Interviewer: The target is a PD-(D/E)XK endonuclease-like domain-containing protein from Eurybiavirus: MGLFYQIKPYLDSINNIHALEAPLCSNVLKLAGRVDCIAEYKGELAIIDFKTSTKEKREEWIHDYFAQETAYAIMFQELTGLMPKKLVTIIACETGTPQVFEIYDKFKYARKLKEYIDTYKGAYGEW

The starting design is a 91-residue minibinder: SKSIFDMVNEESLAKFSDERAVRVGRQLVFFIILGLAEAVDKLELVAKKVAKNSKARKKLIKLIKKGAEYIEKESFKKKLKKIIKYLEEQE

Predicted complex (target, then binder):
């Protein structure tokens, strides 16, 4: 049975889809990307990201996922005026149980996102 | 193209609902955490816009306080404290 069926119960919590595999950008930050899903998850507007993994992940190992999702939330608000309530990461695990992380503190991960942006600009100068 | 910073001025904000102004305030707090100094100046304008609306004022204070936890630059932190104090004095 495939990894899709492992996470299907969590997919059933997704409603009112705003975007699927959609390009996003920020004119202020000069950033662009493609978001997996923006929809309500358990009734709250969320950035939703899907991952596969060999083993289960600990939350402290995947702060970069949440920083990326925070960038998408900022881009979405810049384009639409709507700020997602939370970040959702759904992980299908090959050798374990599936995982869902629901992160509400986007400001925390905006700080991490700043570190990535500063590193990128430092390495390449201005764009 | 026109940025959120260009759209945040006294004339434009007067046309916003207070709820929309708070949403703009949230976006500005994200940009302040990301290190954009212009967002601090624009947040002052949002604060003046919502100052007399108790619900919007309290929501903006909460947002600024939460965001300030993640700001390292002391000059930004000082400016945010002044904005909070201004808003709290409107009660």
């Amino acid at each position: 049975m495939g990894l899709f069926y492992q996470i299907k119960p969590y997919l059933d919590s997704i409603n009112n889809i705003h975007a699927l595999e959609a390009p996003l950008c920020s004119n202020v930050l000069k950033l662009a990307g493609r978001v997996d899903c923006i929809a309500e998850y358990k009734g709250e507007l969320a950035i939703i990201d899907f991952k596969t993994s060999t083993k289960e992940k600990r939350e402290e190992w995947i702060h970069d996922y949440f920083a990326q999702e925070t960038a998408y939330a900022i881009m979405f608000q810049e384009l639409t005026g709507l700020m997602p309530k939370k970040l959702v990461t759904i992980i299908a695990c090959e050798t374990g149980t599936p995982q869902v992380f629901e992160i509400y503190d986007k400001f925390k991960y905006a700080r991490k996102l700043k570190e990535y942006i500063d590193t990128y600009k430092g390495a390449y100068g201005e764009w | 193209s026109k940025s959120i910073f260009d759209m945040v001025n006294e004339e434009s904000l007067a046309k916003f609902s207070d709820e929309r102004a708070v949403r703009v305030g949230r976006q500005l707090v994200f940009f302040i955490i990301l290190g954009l100094a212009e967002a601090v100046d624009k947040l002052e304008l949002v604060a003046k816009k919502v100052a007399k609306n108790s619900k919007a004022r309290k929501k903006l204070i909460k947002l600024i306080k939460k965001g300030a936890e993640y700001i390292e630059k002391e000059s930004f932190k000082k400016k945010l404290k002044k904005i909070i104090k201004y808003l709290e004095e409107q009660e």

Where do they meet?

Designer: The target offers a hydrophobic surface including Val28, Leu29, Ile74, Met83, Phe107 and Ala110, with polar residues such as Gln77, Asp105, Lys106 and Arg111 alongside. The binder covers it mainly with its second and fourth helices. Every structure and binding outcome here is a prediction, with no measurement behind it.

Interviewer: What does Gln27Tyr/Ile33Tyr/Lys66Arg/Glu72Gln do to the binder?

Designer: The model makes it far less likely to bind and cannot place it reliably. Gln27's hydrogen bond to the target's Ile74 backbone and Glu72's salt bridge to target Arg111 are both at stake, but no single substitution can be blamed.

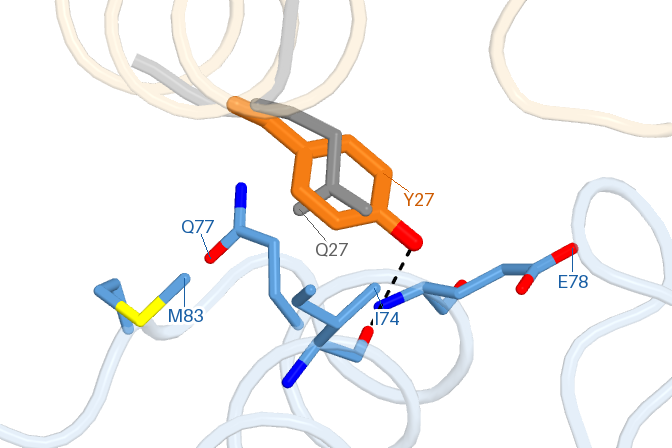
Gln27Tyr near target Ile74, Gln77, Glu78 and Met83, with the old side chain gray, the new orange and target residues blue. Each close-up shows one of several predicted models, with close polar atoms joined by dashes; the text goes by what most predictions agree on, which may be fewer bonds.

Interviewer: And Gln27Trp alone?

Designer: Predicted binding is far less likely. Tryptophan reaches the target's Ile74, Met83 and Phe107 but gives up the hydrogen bond and the contact with Gln77. The ring may be too bulky here.

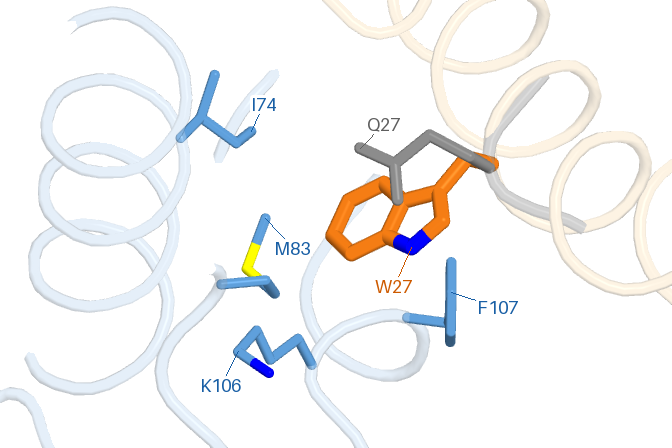
Gln27Trp by target Ile74, Met83 and Phe107, with the old binder laid onto the new pose.

Interviewer: What about Gln27Leu/Ile33Gly/Leu34Lys/Tyr70Arg?

Designer: Far less likely to bind, by the model, with no dependable pose. Glycine removes a side chain resting on target Phe107 and Ala110, while the new positive charges come where the target has Lys114 and Arg111. Any of these could contribute.

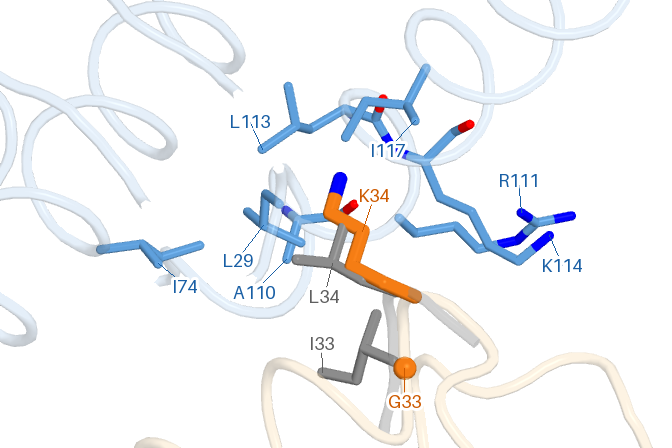
Leu34Lys and Ile33Gly near target Leu29, Ala110 and Lys114, with the variant laid onto the earlier pose.

Interviewer: How does Arg26Leu/Phe30Leu/Ile33Gln/Tyr70Trp fare?

Designer: It is less likely to bind, by the model. Leu26 gains the target's Phe107 and Gln33 hydrogen-bonds to that residue's backbone, but Leu30 loses target Met83 and Ala110, and Trp70 loses Asp105 and Arg111. The losses seem to outweigh the gains.

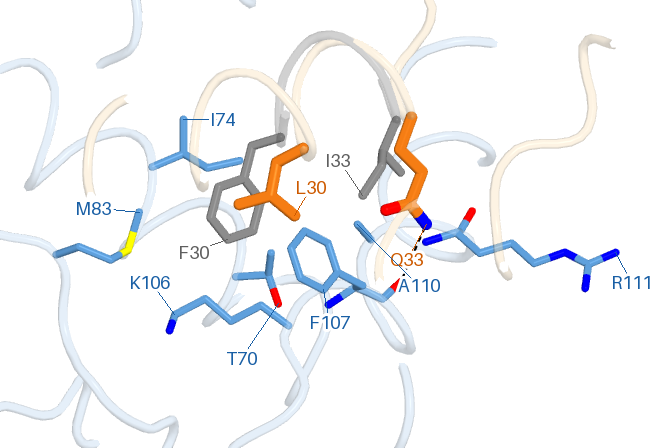
Phe30Leu and Ile33Gln beside target Ile74, Met83, Phe107 and Ala110.

Interviewer: Phe31Leu/Leu34Tyr/Tyr70Phe/Glu72Ile?

Designer: Binding becomes far less likely in the model, and the pose is uncertain. The set strips away the groups bonding to target Asp105 and Arg111 and reshapes the side chains against target Leu29. Their separate effects are unknown.

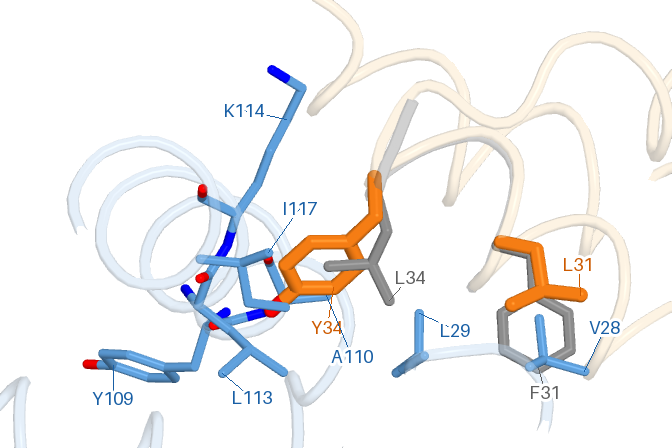
Leu34Tyr and Phe31Leu near target Val28, Leu29 and Leu113, with the variant laid onto the earlier pose.

Interviewer: What happens with Leu34Glu?

Designer: The predicted likelihood of binding holds about steady. Glutamate keeps leucine's contacts with target Leu29, Leu113 and Lys114 and adds a hydrogen bond to the Lys114 backbone. Its carbon stem probably stands in for leucine.

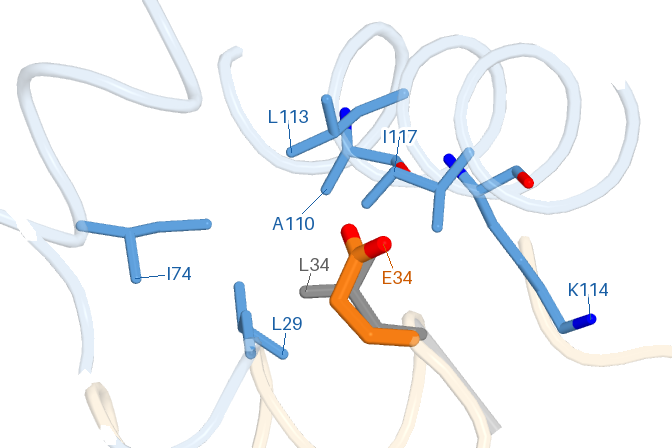
Leu34Glu beside target Leu29, Leu113 and Lys114.

Interviewer: And Tyr70Glu?

Designer: The model finds this far less likely to bind and settles on no clear pose. Tyrosine hydrogen-bonds to the target's Asp105 and lies against Phe107, Lys108 and Arg111. Glutamate lacks that broad ring and might repel Asp105.

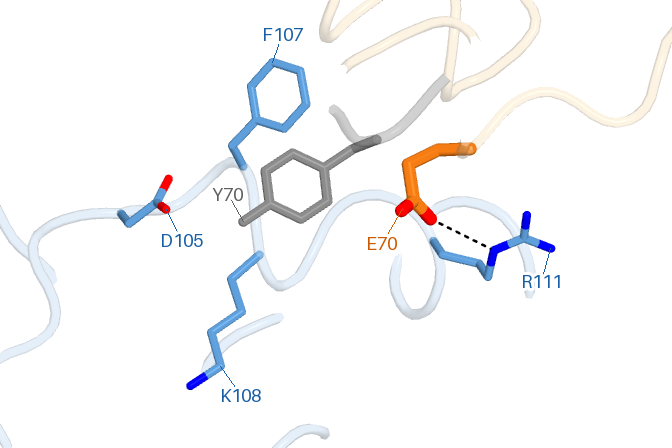
Tyr70Glu with target Asp105, Phe107, Lys108 and Arg111.

Interviewer: What about Arg26Glu?

Designer: It is more likely to bind, by the model, and this variant becomes the parent sequence. Glutamate keeps arginine's contact with target Met83 and adds Phe107. A negative charge may also suit the nearby target Lys106, though no salt bridge appears in this round.

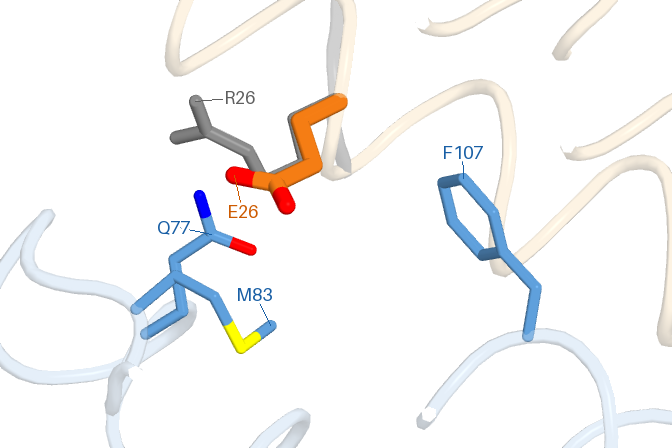
Arg26Glu by target Gln77, Met83 and Phe107.

Interviewer: On that parent sequence, Val29Ile/Phe30Leu/Lys66Ser/Glu89Ala?

Designer: About equally likely to bind, by the model, so none is kept. Ile29 and Ser66 still touch the target's Phe107, Leu30 loses Ala110, and position 89 has no lasting target contact. Binder Glu26 now forms a salt bridge with target Lys106. Leucine seems tolerable at 30, at least in this company.

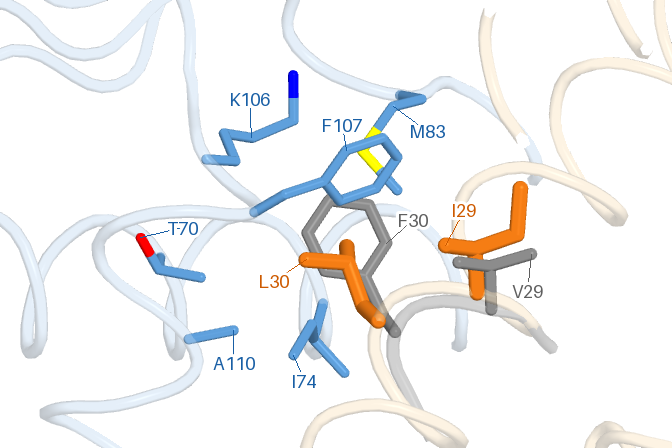
Phe30Leu and Val29Ile near target Ile74, Phe107 and Ala110.

Interviewer: Arg23Ser/Gln27Glu/Leu34Met/Leu63Phe?

Designer: The model rates it less likely to bind. Ser23 adds a hydrogen bond to the target's Gly81 backbone, Met34 adds Ala110, and Phe63 stays on Phe107. However, Glu27 sits near the like-charged target Glu78, and binder Glu26 loses Met83 and Phe107. Either could matter.

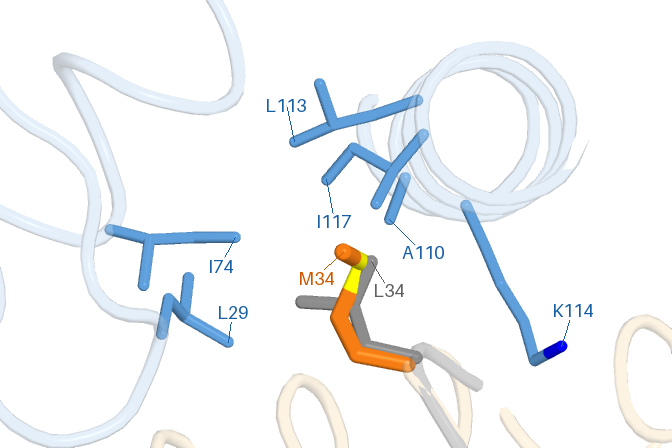
Leu34Met among target Leu29, Ala110, Leu113 and Lys114.

Interviewer: How about Gln27Lys?

Designer: That is far less likely to bind, by the model. Lysine touches target Gln77 as glutamine does and makes no salt bridge with Glu78. Binder Glu26 loses target Phe107, but the contacts hardly explain so large a drop.

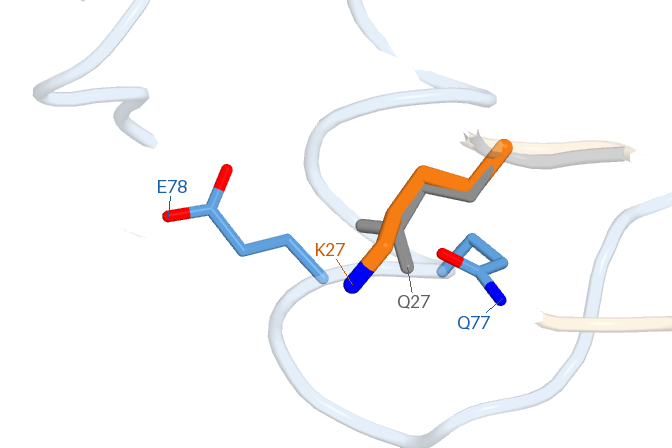
Gln27Lys next to target Gln77 and Glu78.

Interviewer: Arg23His/Glu26Ala/Gln27Ala/Leu63Arg?

Designer: The predicted chance of binding falls sharply. His23 and Ala27 only graze the target's Gln77, and Ala26 and Arg63 only graze Phe107, suggesting that this whole side of the interface loosens.

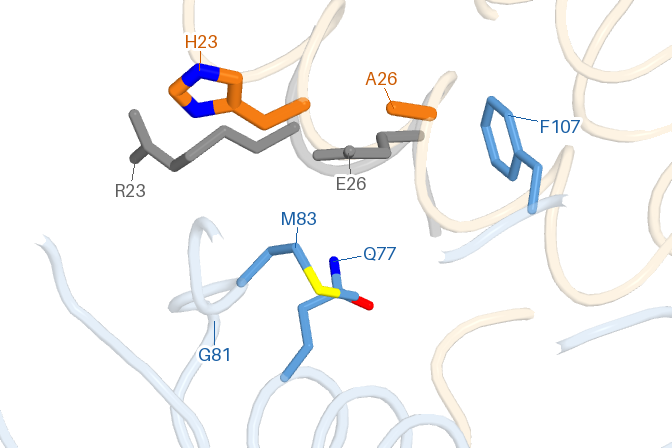
Glu26Ala and Arg23His near target Gln77, Met83 and Phe107.

Interviewer: And Lys66Ser by itself?

Designer: The model sees it as about equally likely to bind. Serine still meets target Phe107, although binder Glu26 loses that contact. Lysine's length and charge appear dispensable.

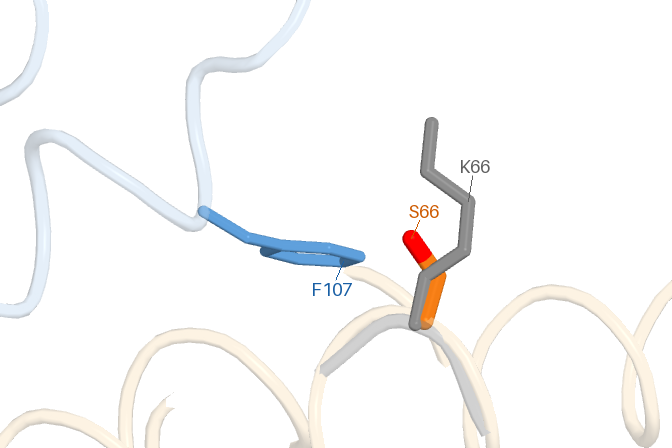
Lys66Ser beside target Phe107.

Interviewer: Leu63Ile?

Designer: Predicted binding is essentially unchanged. The similar hydrophobic side chain keeps target Phe107, and binder Glu26 slips off target Met83 without evident cost.

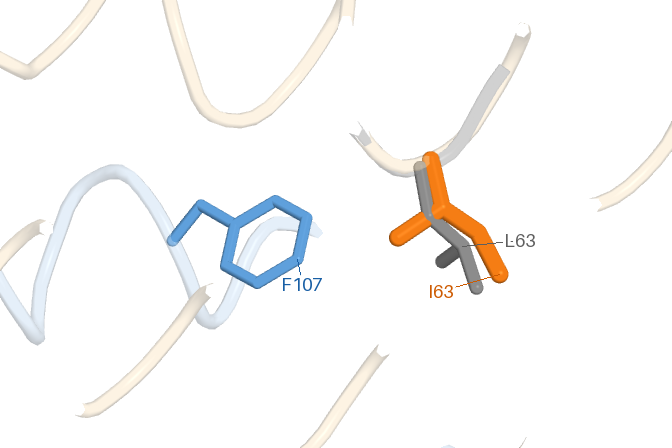
Leu63Ile beside target Phe107.

Interviewer: What does Tyr70Ile do?

Designer: It leaves the design far less likely to bind, by the model. Isoleucine keeps the target's Phe107 and makes a backbone hydrogen bond with Arg111, but loses Asp105 and Lys108. Taken with Tyr70Glu, this suggests the position needs tyrosine's combination of ring and hydroxyl.

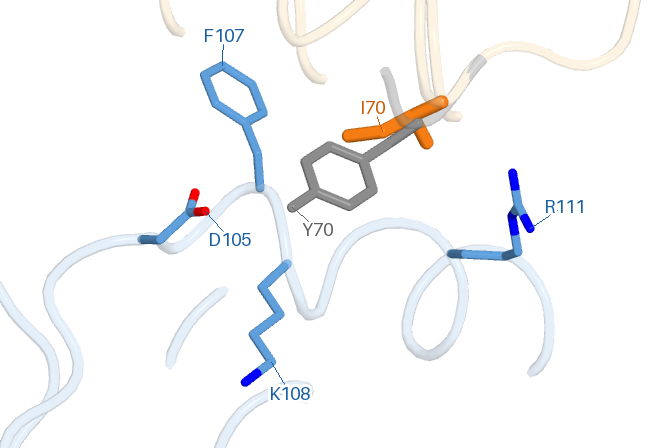
Tyr70Ile with target Asp105, Phe107, Lys108 and Arg111.

Interviewer: Ile33Asn/Gly35Asp/Gly67Trp/Glu72Leu?

Designer: Binding is far less likely in the model, which yields no trustworthy placement. Asparagine makes a hydrophobic contact polar, leucine cannot form the salt bridge to target Arg111, and larger residues replace glycines close to target Lys114 and Phe107. The cause cannot be narrowed further.

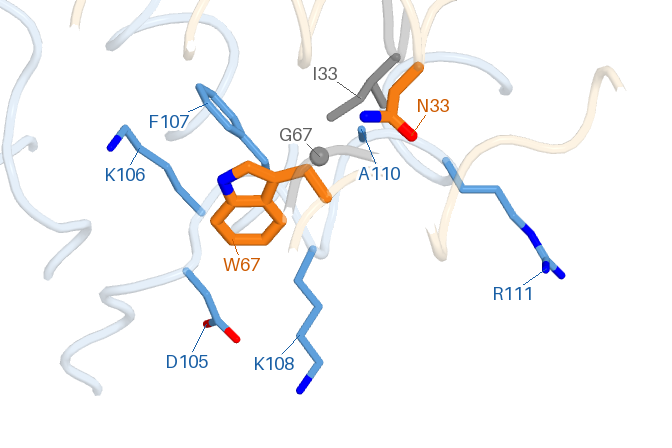
Ile33Asn and Gly67Trp near target Phe107, Ala110 and Arg111.

Interviewer: Lys2Pro/Arg23Asp/Gln27Thr/Glu89Ala?

Designer: The model judges this more likely to bind, so it becomes the parent sequence. Asp23 trades a backbone hydrogen bond with target Gln77 for contact with Met83 and a bond to its backbone. Thr27 hydrogen-bonds to Gln77, and binder Glu26 pairs with target Lys106, though some contacts with Arg111 and Leu113 go. Positions 2 and 89 make no lasting contact, so the short polar pair is the likelier cause, but nothing isolates it.

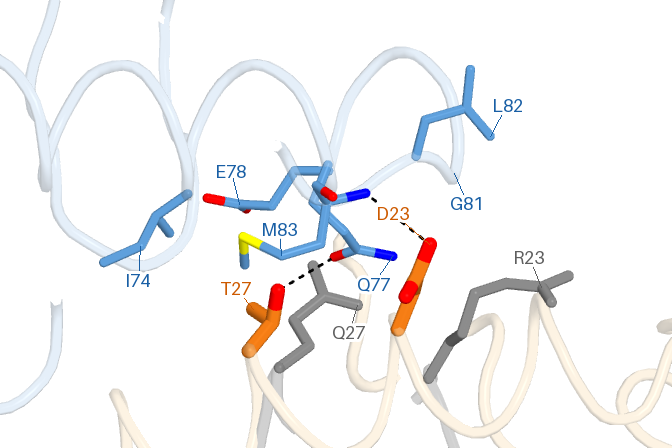
Arg23Asp and Gln27Thr by target Gln77, Gly81 and Met83.

Interviewer: From there, Val29Trp/Phe30Trp/Leu36Ile/Lys66Tyr?

Designer: Far less likely to bind, by the model. Trp29 stays on the target's Phe107, Ile36 meets Val28, and Tyr66 hydrogen-bonds to Asp105. But Trp30 loses target Met83, and binder Asp23 loses its bond there. The larger rings may crowd the surface around Phe107.

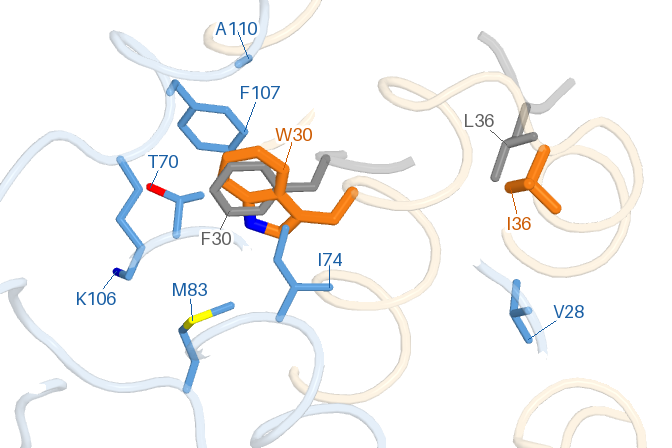
Phe30Trp and Leu36Ile near target Val28, Met83 and Phe107.

Interviewer: And Pro2Lys/Asp23Arg/Thr27Gln/Phe30Leu?

Designer: The model makes that less likely to bind. Arg23 bonds to the target's Gly81 backbone instead of Met83's, Gln27 bonds to the Ile74 backbone instead of Gln77, and Leu30 loses target Thr70 and Ala110. Since leucine was tolerated earlier, the reversions may be responsible, though the effects are mixed together.

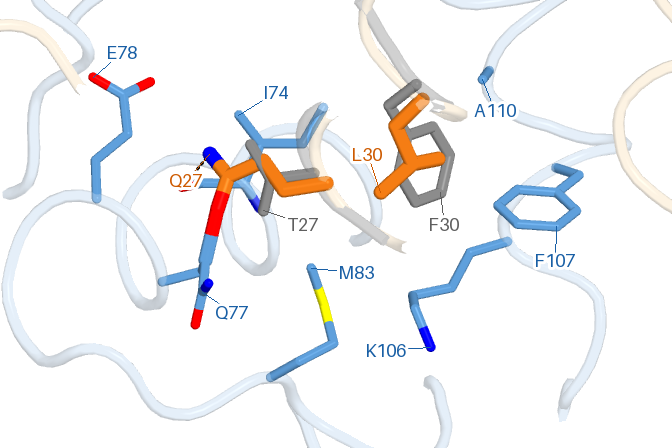
Phe30Leu and Thr27Gln near target Ile74, Gln77 and Ala110.

Interviewer: Which design comes out best overall?

Designer: The one carrying Lys2Pro/Arg23Asp/Arg26Glu/Gln27Thr/Glu89Ala. The model places it confidently and finds it more likely to bind than the start. Its sequence is: SPSIFDMVNEESLAKFSDERAVDVGETLVFFIILGLAEAVDKLELVAKKVAKNSKARKKLIKLIKKGAEYIEKESFKKKLKKIIKYLEAQE

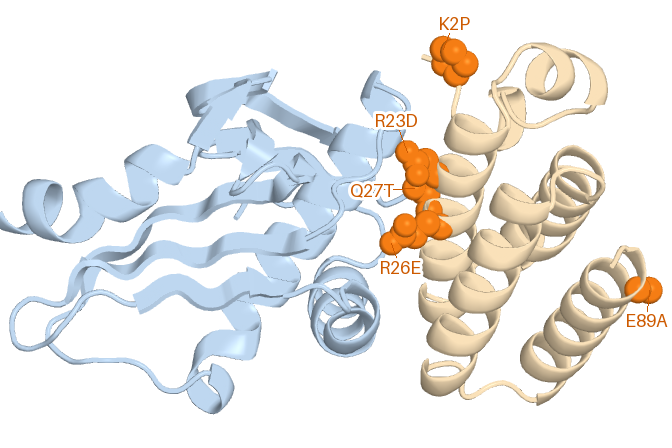
The whole final complex, with the target pale blue, the binder pale orange and side chains that differ from the start as orange spheres.

Interviewer: So what does this target want from a binder?

Designer: The predictions favor a hydrophobic center, with binder Phe30, Phe31 and Ile33 covering target Leu29, Ile74, Phe107 and Ala110, although none of those three is varied alone. They clearly favor tyrosine at 70, bridging target Asp105 and Phe107. Along one edge they favor glutamate at 26 near target Lys106 and, as part of a group, aspartate at 23 and threonine at 27, bonding to target Met83 and Gln77. Binder Glu72 keeps its salt bridge to target Arg111, while positions 34, 63 and 66 accept some variation.

They disfavor tryptophan or lysine at 27 and glutamate or isoleucine at 70. More tentatively, they argue against combinations that remove Ile33 or Glu72, or that crowd large rings around the target's Phe107.